The target is a CYTH domain-containing protein from Bacillota, with the sequence: MIKRTFTADIETEIKVMITKDEYQILFSKGHNIHTQINHYYKITDDLTVRIRKMNNEFFLQYKVSNDGVQLKGLKDKTEYSMKLSESDYLIIKNNPEALLTYLKKEKTSDSSVVYKGTLETLRANVTLDVSMPDAEIDMNTYNGFTDYELEWEIDKKQYYKALRILKKYGIDINDRVAGISKYKRLIQSYI

The starting binder is a nanobody of 123 residues: EVQLLESGGGLVQPGGSLRLSCAASGFTLEIYAMSWVRQAPGKGPEWVSGIFGIGGDTYYADSVKGRFTISRDNSKNTLYLQMNSLRAEDTAVYYCARNIPLKDPSDWRIDYRGQGTLVTVSS

Predicted structure:
């Protein structure tokens, strides 16, 4: 029996936009290469969810911001994730109103299901330094656009070490605009 | 601005009941993990009860299981704690808290906390 409950994980990560050339160099050293497909839905002003297909695994997810110290390029969020069966995924994809059932919400004037778009990602893990967790590099495709980002889930105490390592790869967080979420980039692409 | 405003505290006899309320503003209560934490005079904070975000699973400290019920009304953006069969040891200031959940609900990190409401259980 599939248990349709959310679990939560704290996600503390550096997020920065990178160039195509930087992606290609890092990708040549990458491992655990895979594709993700993300479908985004707005439920309320404060709740956007996605269903994600990653290989043969399927998820319903949303994130909330945590209160914490603001460091440039560092995001601190809690990700709520529910494992889905393939049939659950297809039910939602083909009838998005079904999301309300999975979210245990009743349809109201303030809550509905609005499909916002699909974003595909080619992800690789890269080891930037053997003393650190692997980073993830993403090539994202949505609405005819392509962009590239580095995401690095780290312990907050390792932030400045992480910055020094990124500088060795020519990535200076202080010279870059902090990355915004995939969802926000998707939404902004419709303009 | 995030705000949490507790109410419903007061003086009650042992065996009595109270219902605490926590009005939330500045965020949608339903999507966050929330908890009640209490602090008795001269003691450290004690986790009482928690409710998970979407899905609404509930959790209780052993000392209050079967007597207290956490709930919420999403249309009023309000969290509740129904306290029954009150005992002198339940005397404390009760705080409503917004949480970042961890594996053990008793260890959930507090993100925001209200000012508290005093519950006194005395014969």
């Amino acid at each position: 029996m599939i248990k349709r409950t959310f679990t939560a994980d704290i996600e503390t990560e550096i997020k920065v936009m990178i160039t195509k050339d930087e992606y290609q160099i890092l990708f040549s050293k990458g491992h655990n290469i895979h594709t993700q497909i993300n479908h985004y839905y707005k439920i309320t002003d404060d709740l956007t969810v996605r269903i994600r297909k990653m290989n043969n695994e399927f998820f319903l997810q949303y994130k909330v911001s945590n209160d914490g110290v603001q460091l440039k390029g560092l995001k601190d969020k809690t990700e709520y994730s529910m494992k889905l069966s393939e049939s659950d995924y297809l039910i939602i994809k083909n009838n998005p109103e079904a999301l309300l059932t999975y979210l245990k919400k009743e349809k109201t004037s303030d809550s509905s299901v609005v499909y916002k778009g699909t974003l595909e990602t080619l992800r690789a893990n890269v080891t930037l330094d053997v003393s650190m967790p692997d980073a993830e590099i993403d090539m994202n495709t949505y609405n005819g656009f392509t962009d590239y980002e580095l995401e690095w889930e780290i312990d907050k105490k390792q932030y400045y070490k992480a910055l020094r390592i990124l500088k060795k790869y020519g990535i200076d967080i202080n010279d870059r605009v902090a990355g915004i979420s995939k969802y926000k980039r998707l939404i902004q692409s419709y303009i | 601005e995030v705000q949490l405003l507790e109410s419903g505290g007061g003086l009650v006899q042992p065996g009595g009941s109270l219902r605490l309320s926590c009005a939330a503003s500045g965020f949608t209560l339903e999507i966050y993990a929330m908890s009640w934490v209490r602090q008795a005079p001269g003691k450290g904070p004690e986790w009482v009860s928690g409710i998970f975000g979407i899905g609404g699973d509930t959790y209780y400290a052993d000392s209050v299981k079967g007597r207290f019920t956490i709930s919420r009304d999403n249309s009023k953006n309000t969290l509740y704690l129904q306290m029954n069969s009150l005992r002198a040891e339940d005397t404390a200031v009760y705080y409503c808290a917004r949480n970042i959940p961890l594996k053990d609900p008793s260890d959930w990190r507090i993100d925001y906390r209200g000012q508290g409401t005093l519950v006194t259980v005395s014969s």

The site lies mostly on target strands that present nonpolar and aromatic side chains, including Phe6, Leu47, Tyr62, Val64 and Tyr80. A target helix adds Leu103, and loops supply the charged Asp67 and Lys105. All three binding loops of the nanobody, CDR1, CDR2 and CDR3, reach this surface. Structures and effects on binding are computed estimates, untested by experiment. Each variant is made from, and compared with, the best binder so far, called the working design.

The first variant combines Glu30→Asp in CDR1 with Ile100→Pro in CDR3. Glu30 forms a salt bridge with target Lys105, and Ile100 rests against target Ile10 and Asn66. The variant is predicted to bind far worse, and the starting design stays. No reliable bound arrangement emerges. Aspartate shortens the acid's reach and proline restricts the backbone, so either could be responsible.

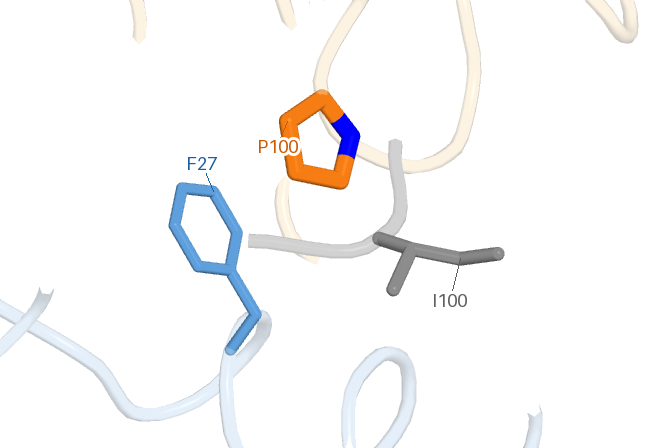
Ile100→Pro near target Phe27, with the earlier binder superimposed on the new pose; the old side chain is gray, the new one orange and the target blue. Here and below, any dashes link polar atoms that lie close in one sampled model; the description keeps to bonds found in a majority of the models.

Consider Phe52→Leu in CDR2, where the ring touches target Phe6, Thr7, Ala8 and Tyr80. The replacement helps predicted binding and enters the working design. Leucine keeps only target Tyr80, and CDR3 also loses some contact, so the contacts do not explain the gain. A smaller, more flexible nonpolar group may simply fit more easily.

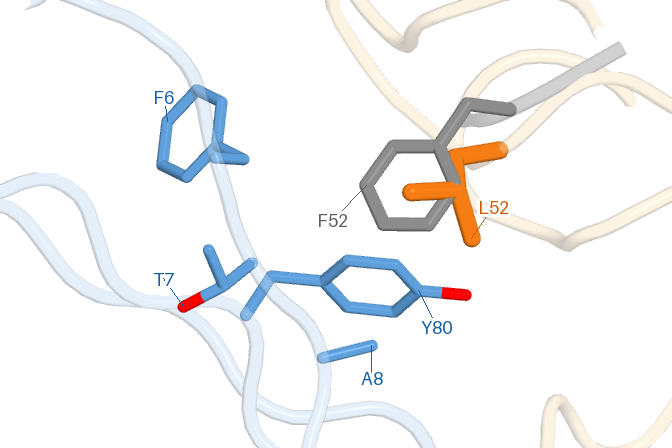
Phe52→Leu with target Phe6, Thr7, Ala8 and Tyr80.

Ile31→Leu and Ile54→Leu come together. Ile31 now touches target Val64, while Ile54 meets target Phe6, Leu47, Tyr62 and Leu103, its backbone hydrogen-bonded to Tyr62. Placed in the working design, the pair shifts computed binding favorably, and both are kept. Leu31 lies against target Asp46, Leu47 and Tyr62 and adds its own backbone hydrogen bond to that tyrosine. Leu54 retains everything but the Leu103 contact. Moving the branch points away from the backbone may let the loops settle around Tyr62, though neither replacement can be credited alone.

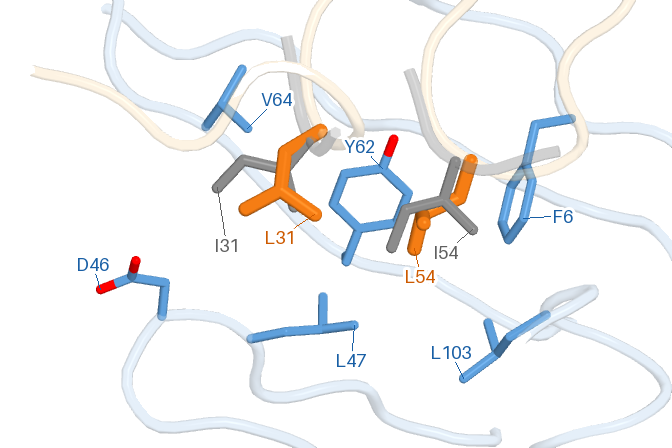
Ile31→Leu and Ile54→Leu with target Phe6, Asp46, Leu47, Tyr62, Val64 and Leu103.

Leu52→His alters a side chain that now sits against target Phe6 and Tyr80. This variant is expected to bind far worse, so leucine remains. Histidine only grazes the two aromatic residues. Its polar ring probably gives up favorable contact with water and gets little in return.

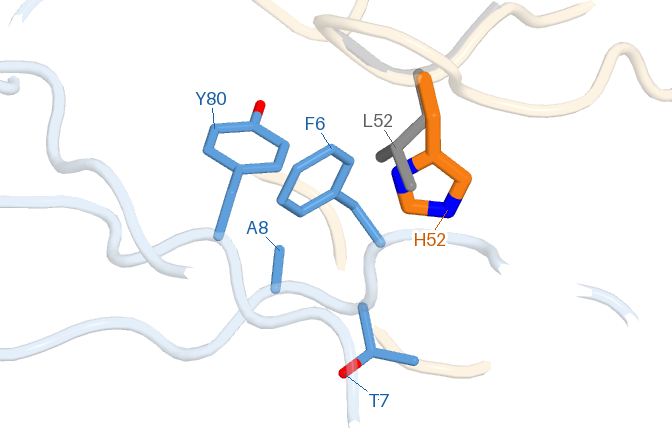
Leu52→His with target Phe6, Thr7, Ala8 and Tyr80.

Take Leu31→Ile with Asp57→Thr. Leu31 contacts target Asp46, Leu47 and Tyr62, and Asp57, in CDR2, touches target Thr5. The pair greatly hurts predicted binding and is dropped. The binder cannot be placed with confidence. Restoring the branch near the backbone may disturb the hydrogen bond to Tyr62, but the lost charge at position 57 could also matter.

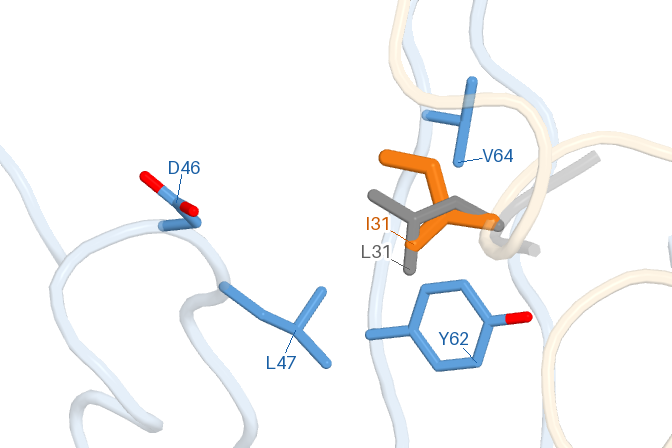
Leu31→Ile with target Asp46, Leu47, Tyr62 and Val64.

Thr28→Arg and Glu30→Leu both fall in CDR1, where the threonine hydrogen-bonds to target Asp46 and the glutamate pairs with target Lys105. In the working design they shift modeled binding very unfavorably, and neither is kept. There is no dependable structure to inspect. Leucine cannot form a salt bridge, and arginine, although opposite in charge to Asp46, may be too long to take threonine's place.

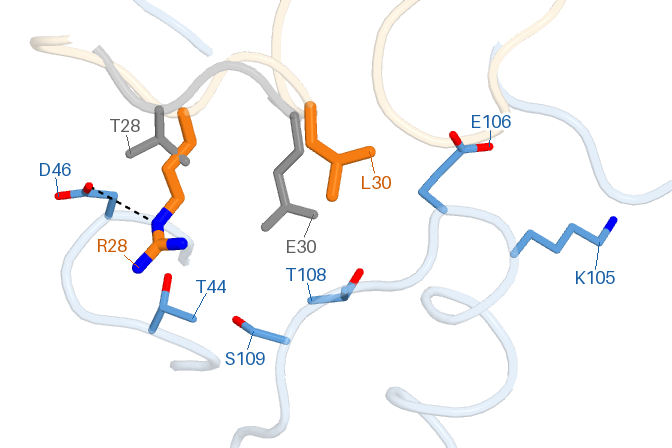
Thr28→Arg and Glu30→Leu with target residues including Thr44, Asp46, Lys105 and Glu106.

Leu52→Ile and Gly53→Ala change neighbors in CDR2. Leu52 leans on target Phe6 and Tyr80, while Gly53 just reaches target Tyr62 and Tyr80. The variant is predicted to bind worse and is set aside. Ala53 gains firmer contact with Tyr80, but Ile52 only brushes its two aromatic partners. The added methyl group may not make up for looser packing next door.

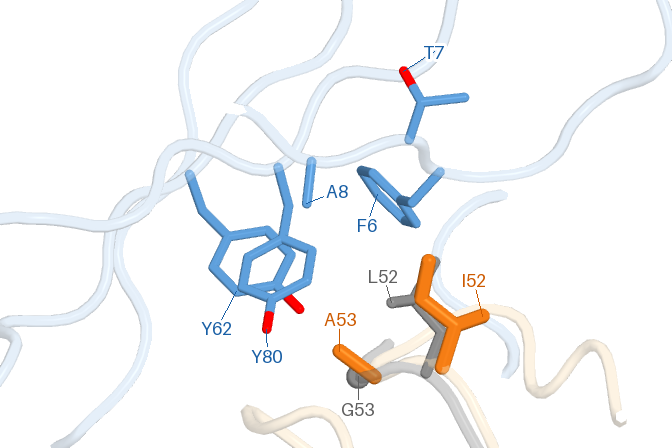
Leu52→Ile and Gly53→Ala with target Phe6, Thr7, Ala8, Tyr62 and Tyr80.

Now consider Gly53→Ala with Arg98→Gln. The glycine skims target Tyr62 and Tyr80, and Arg98, in CDR3, forms a salt bridge with target Asp67. Together they severely weaken computed binding, and the working design stands. The bound position is uncertain. Neutral glutamine cannot preserve the ion pair, a plausible cause, although alanine may contribute.

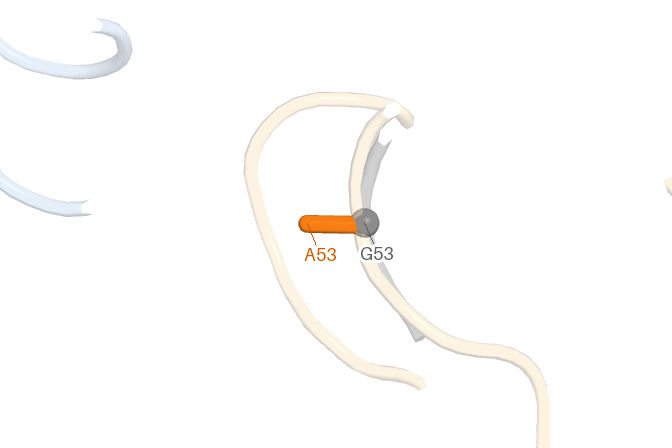
Gly53→Ala, with the earlier binder superimposed on the new pose and no target residue within drawing range.

Leu52→Met comes with Gly55→Phe, also in CDR2. Leu52 contacts target Phe6 and Tyr80, and Gly55 makes a backbone hydrogen bond to target Lys104. Placed in the working design, the pair produces a large favorable shift in predicted binding, and both are carried forward. Met52 keeps leucine's partners. Phe55 nestles among target Phe6, Leu60, Tyr62, Tyr80, Ser81, Met82 and Leu103, and its backbone now bonds to target Arg4. CDR1 also adjusts: Thr28 and Leu31 leave target Asp46, Leu31 reaches target Val64, and Tyr32 bonds to the backbone of target Ser65. Filling a largely hydrophobic pocket is a likely source of the gain, though this variant cannot separate the two replacements.

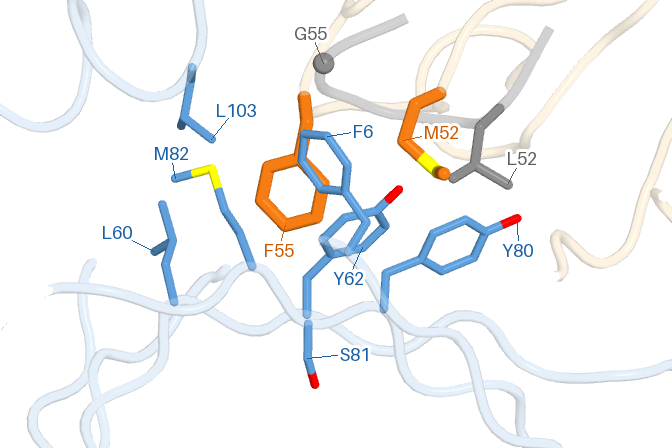
Leu52→Met and Gly55→Phe with target Phe6, Leu60, Tyr62, Tyr80, Ser81, Met82 and Leu103.

Phe55→Gly takes the ring out of that pocket while leaving Met52 in place. The variant is expected to bind worse, and phenylalanine stays. Gly55 makes only glancing contact with target Phe6, Leu103 and Lys104, and binder Met52 loses target Phe6. This single replacement shows that Phe55 itself contributes in the model, presumably by burying nonpolar surface.

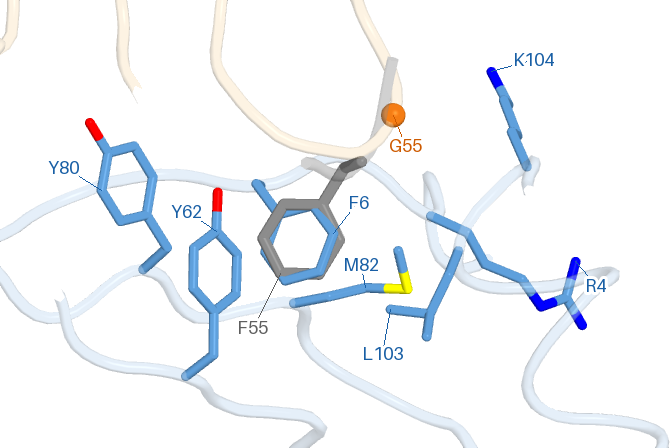
Phe55→Gly with target Arg4, Phe6, Tyr62, Tyr80, Met82, Leu103 and Lys104.

Turn to Leu54→Val, at a residue that touches target Leu47, Tyr62 and Leu103. It leaves predicted binding about the same, and the working design keeps leucine. Valine holds the same partners and the same backbone hydrogen bond to Tyr62, which suggests some latitude in the size of the aliphatic group here.

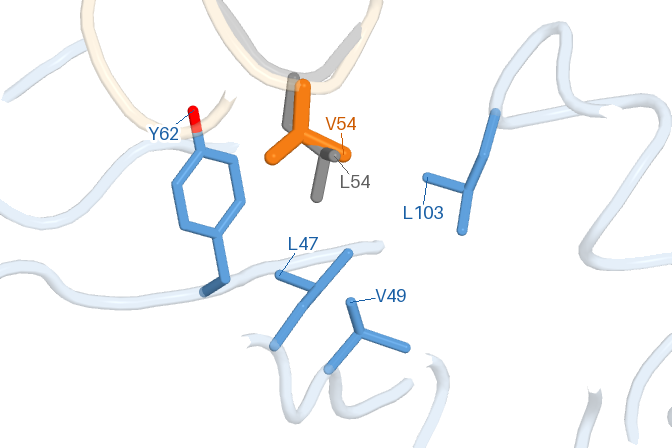
Leu54→Val with target Leu47, Val49, Tyr62 and Leu103.

Phe55→Trp enlarges the ring surrounded by target Phe6, Tyr62, Tyr80 and their neighbors. In the working design it shifts modeled binding unfavorably and is not adopted. Tryptophan keeps most pocket contacts and hydrogen-bonds to the backbone of target Tyr102, but loses target Leu103 and the backbone bond to target Arg4. Binder Asp57 also loses its salt bridge to Arg4. The larger ring seems to fit only at the expense of interactions around the rim.

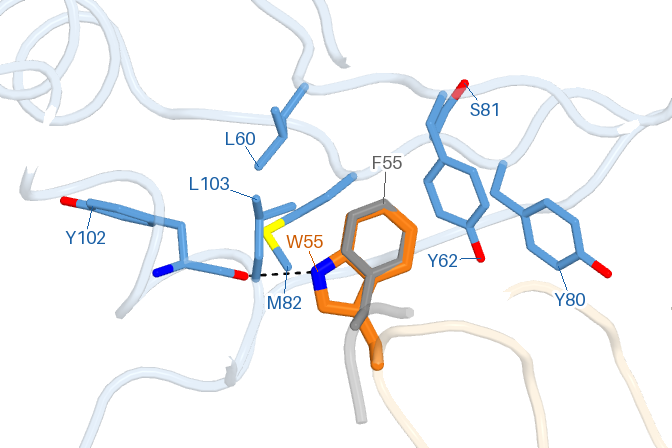
Phe55→Trp with target Leu60, Tyr62, Tyr80, Ser81, Met82, Tyr102 and Leu103.

Phe55→Tyr and Ile100→Met change the pocket residue and a CDR3 side chain resting on target Ile10. This variant is predicted to bind far worse and is discarded. Met100 keeps Ile10 and adds target Asn66. Tyr55 loses target Leu60, Tyr62, Tyr80 and Ser81, lying instead toward target Arg4, Thr5 and Lys104 and bonding to the backbone of Tyr102. Its hydroxyl may favor the polar rim over the interior, though a cost from methionine is not excluded.

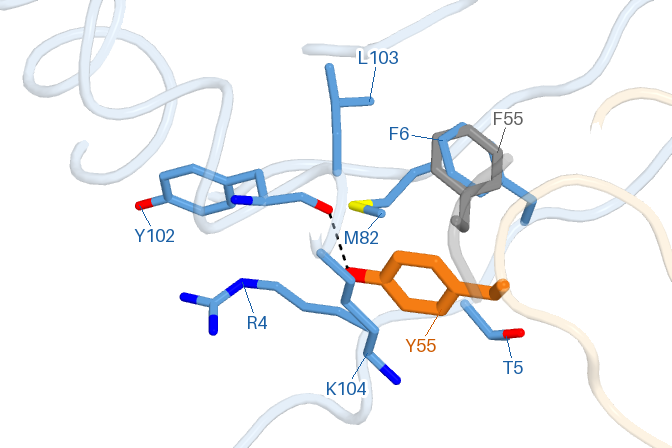
Phe55→Tyr with target Arg4, Thr5, Phe6, Met82, Tyr102, Leu103 and Lys104.

Consider Phe55→Gly with Pro101→Ser. Phe55 fills the pocket, and Pro101, in CDR3, lies against target Ala8 and Tyr80. The combination greatly hurts computed binding and is not kept. No convincing complex forms in the model. Since Phe55→Gly alone costs less, proline probably provides useful packing or loop stiffness, at least when the pocket is empty.

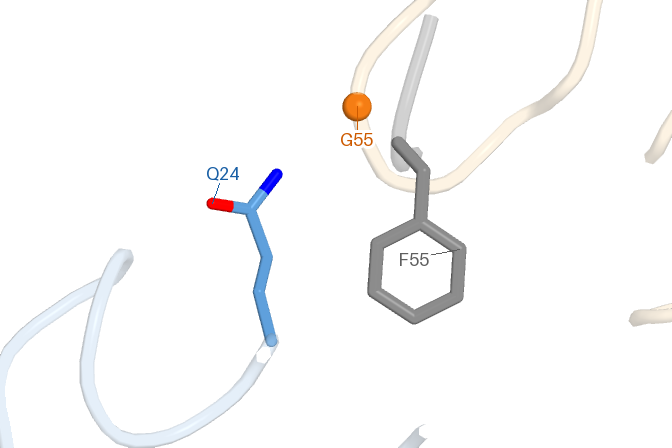
Phe55→Gly near target Gln24, with the earlier binder superimposed on the new pose.

Met52→Ile and Phe55→Gly replace two side chains that share target Phe6 and Tyr80. Introduced into the working design, they shift predicted binding sharply downward, and neither is retained. Ile52 touches only Tyr80, while Gly55 leaves the pocket vacant and bonds through its backbone to target Lys104. The loss exceeds that from Phe55→Gly alone, suggesting that isoleucine, branched next to the backbone, suits position 52 less well than methionine.

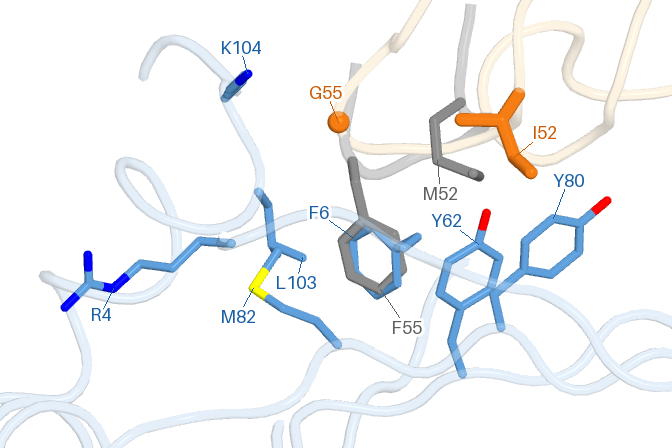
Met52→Ile and Phe55→Gly with target residues including Phe6, Tyr62, Tyr80 and Lys104.

Ala33→Gln in CDR1 accompanies Gly53→Asp. The backbone of Ala33 hydrogen-bonds to target Tyr80, and Gly53 lightly touches target Tyr62. The variant is expected to bind far worse, leaving the working design unchanged. Its placement is too uncertain to assign contacts. Larger polar groups may crowd the two tyrosines, but their separate effects are unknown.

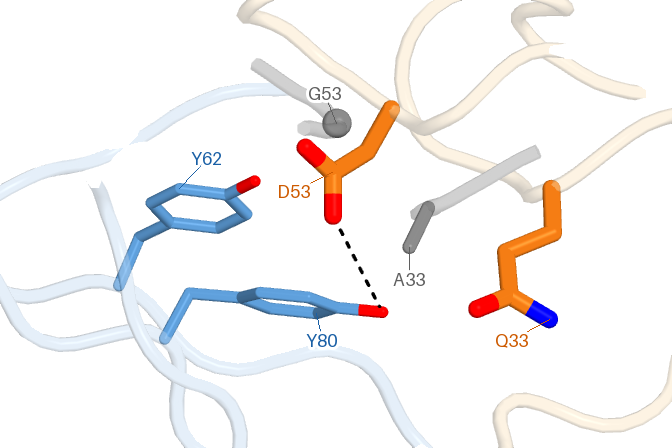
Ala33→Gln and Gly53→Asp with target Tyr62 and Tyr80.

Take Gly53→Arg with Asp57→Glu. Gly53 lies beside target Tyr62, while Asp57 now touches target Arg4 and Phe6 and forms salt bridges with target Arg4 and Lys104. The pair badly hurts modeled binding and is dropped. No trustworthy pose results. Arginine may find no room at position 53, and glutamate, despite conserving the charge, may hold it out of position.

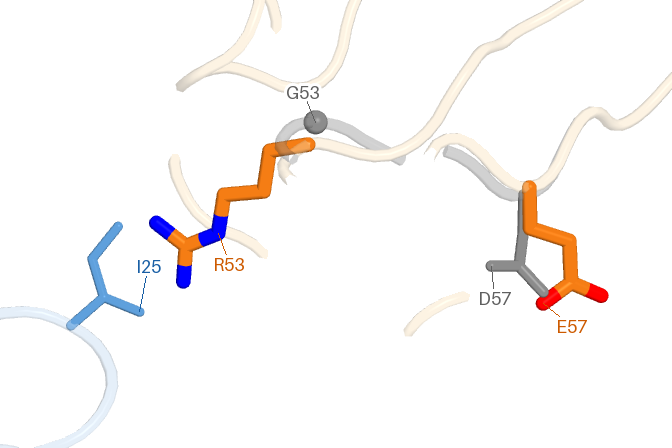
Gly53→Arg and Asp57→Glu with target Ile25, the earlier binder superimposed on the new pose.

Phe55→Tyr and Asp57→Arg alter the ring in the pocket and the acid paired with target Arg4 and Lys104. Placed in the working design, they cause a large unfavorable shift in predicted binding and are not kept. The model gives no secure arrangement. A positive charge facing two basic residues should be repelled, and the hydroxyl may also hinder entry into the pocket.

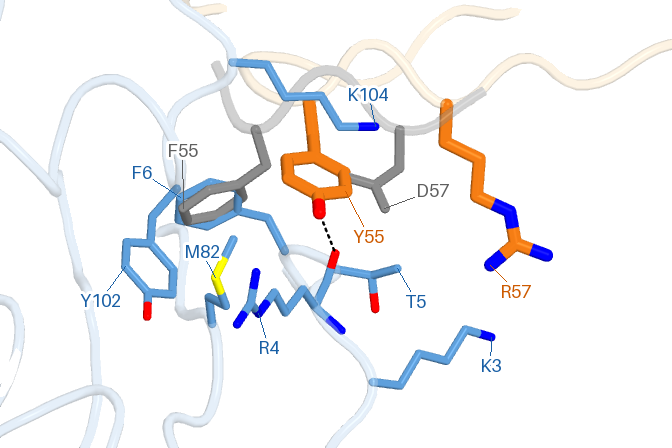
Phe55→Tyr and Asp57→Arg with target residues including Arg4, Phe6, Met82, Tyr102 and Lys104.

The best design overall carries Ile31→Leu, Phe52→Met, Ile54→Leu and Gly55→Phe. It is predicted to bind far better than the starting nanobody, with a confidently modeled interface. Its sequence is: EVQLLESGGGLVQPGGSLRLSCAASGFTLELYAMSWVRQAPGKGPEWVSGIMGLFGDTYYADSVKGRFTISRDNSKNTLYLQMNSLRAEDTAVYYCARNIPLKDPSDWRIDYRGQGTLVTVSS

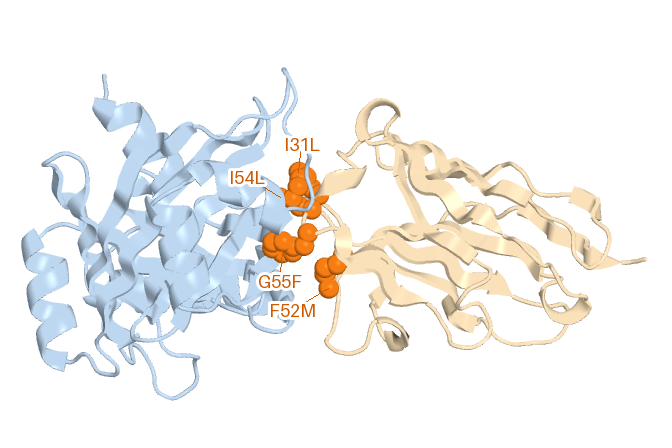
The final complex, with the target pale blue, the binder pale orange and the side chains that differ from the start as orange spheres.

The predictions favor a binder whose CDR2 matches the shape of the nonpolar surface around target Phe6, Tyr62 and Tyr80. Binder position 55 does best with phenylalanine, which reaches target Leu60, Met82 and Leu103 as well. Position 52 favors a flexible nonpolar chain such as methionine or leucine, and position 54 accepts leucine or valine. Leucine at 31 extends the packing to target Val64, while binder Ile100 and Pro101 cover target Ile10, Ala8 and Tyr80.

Polar contacts frame this core. The binder backbone at 31, 33 and 54 hydrogen-bonds to the two target tyrosines, binder Asp57 pairs with target Arg4 and Lys104, and binder Glu30 pairs with target Lys105. The predictions argue against glycine or tryptophan at 55 and against rings or isoleucine at 52. More tentatively, because the evidence comes from paired replacements, they disfavor tyrosine at 55, enlarging Ala33 or Gly53, and altering Thr28, Glu30, Asp57, Arg98, Ile100 or Pro101 in the binder.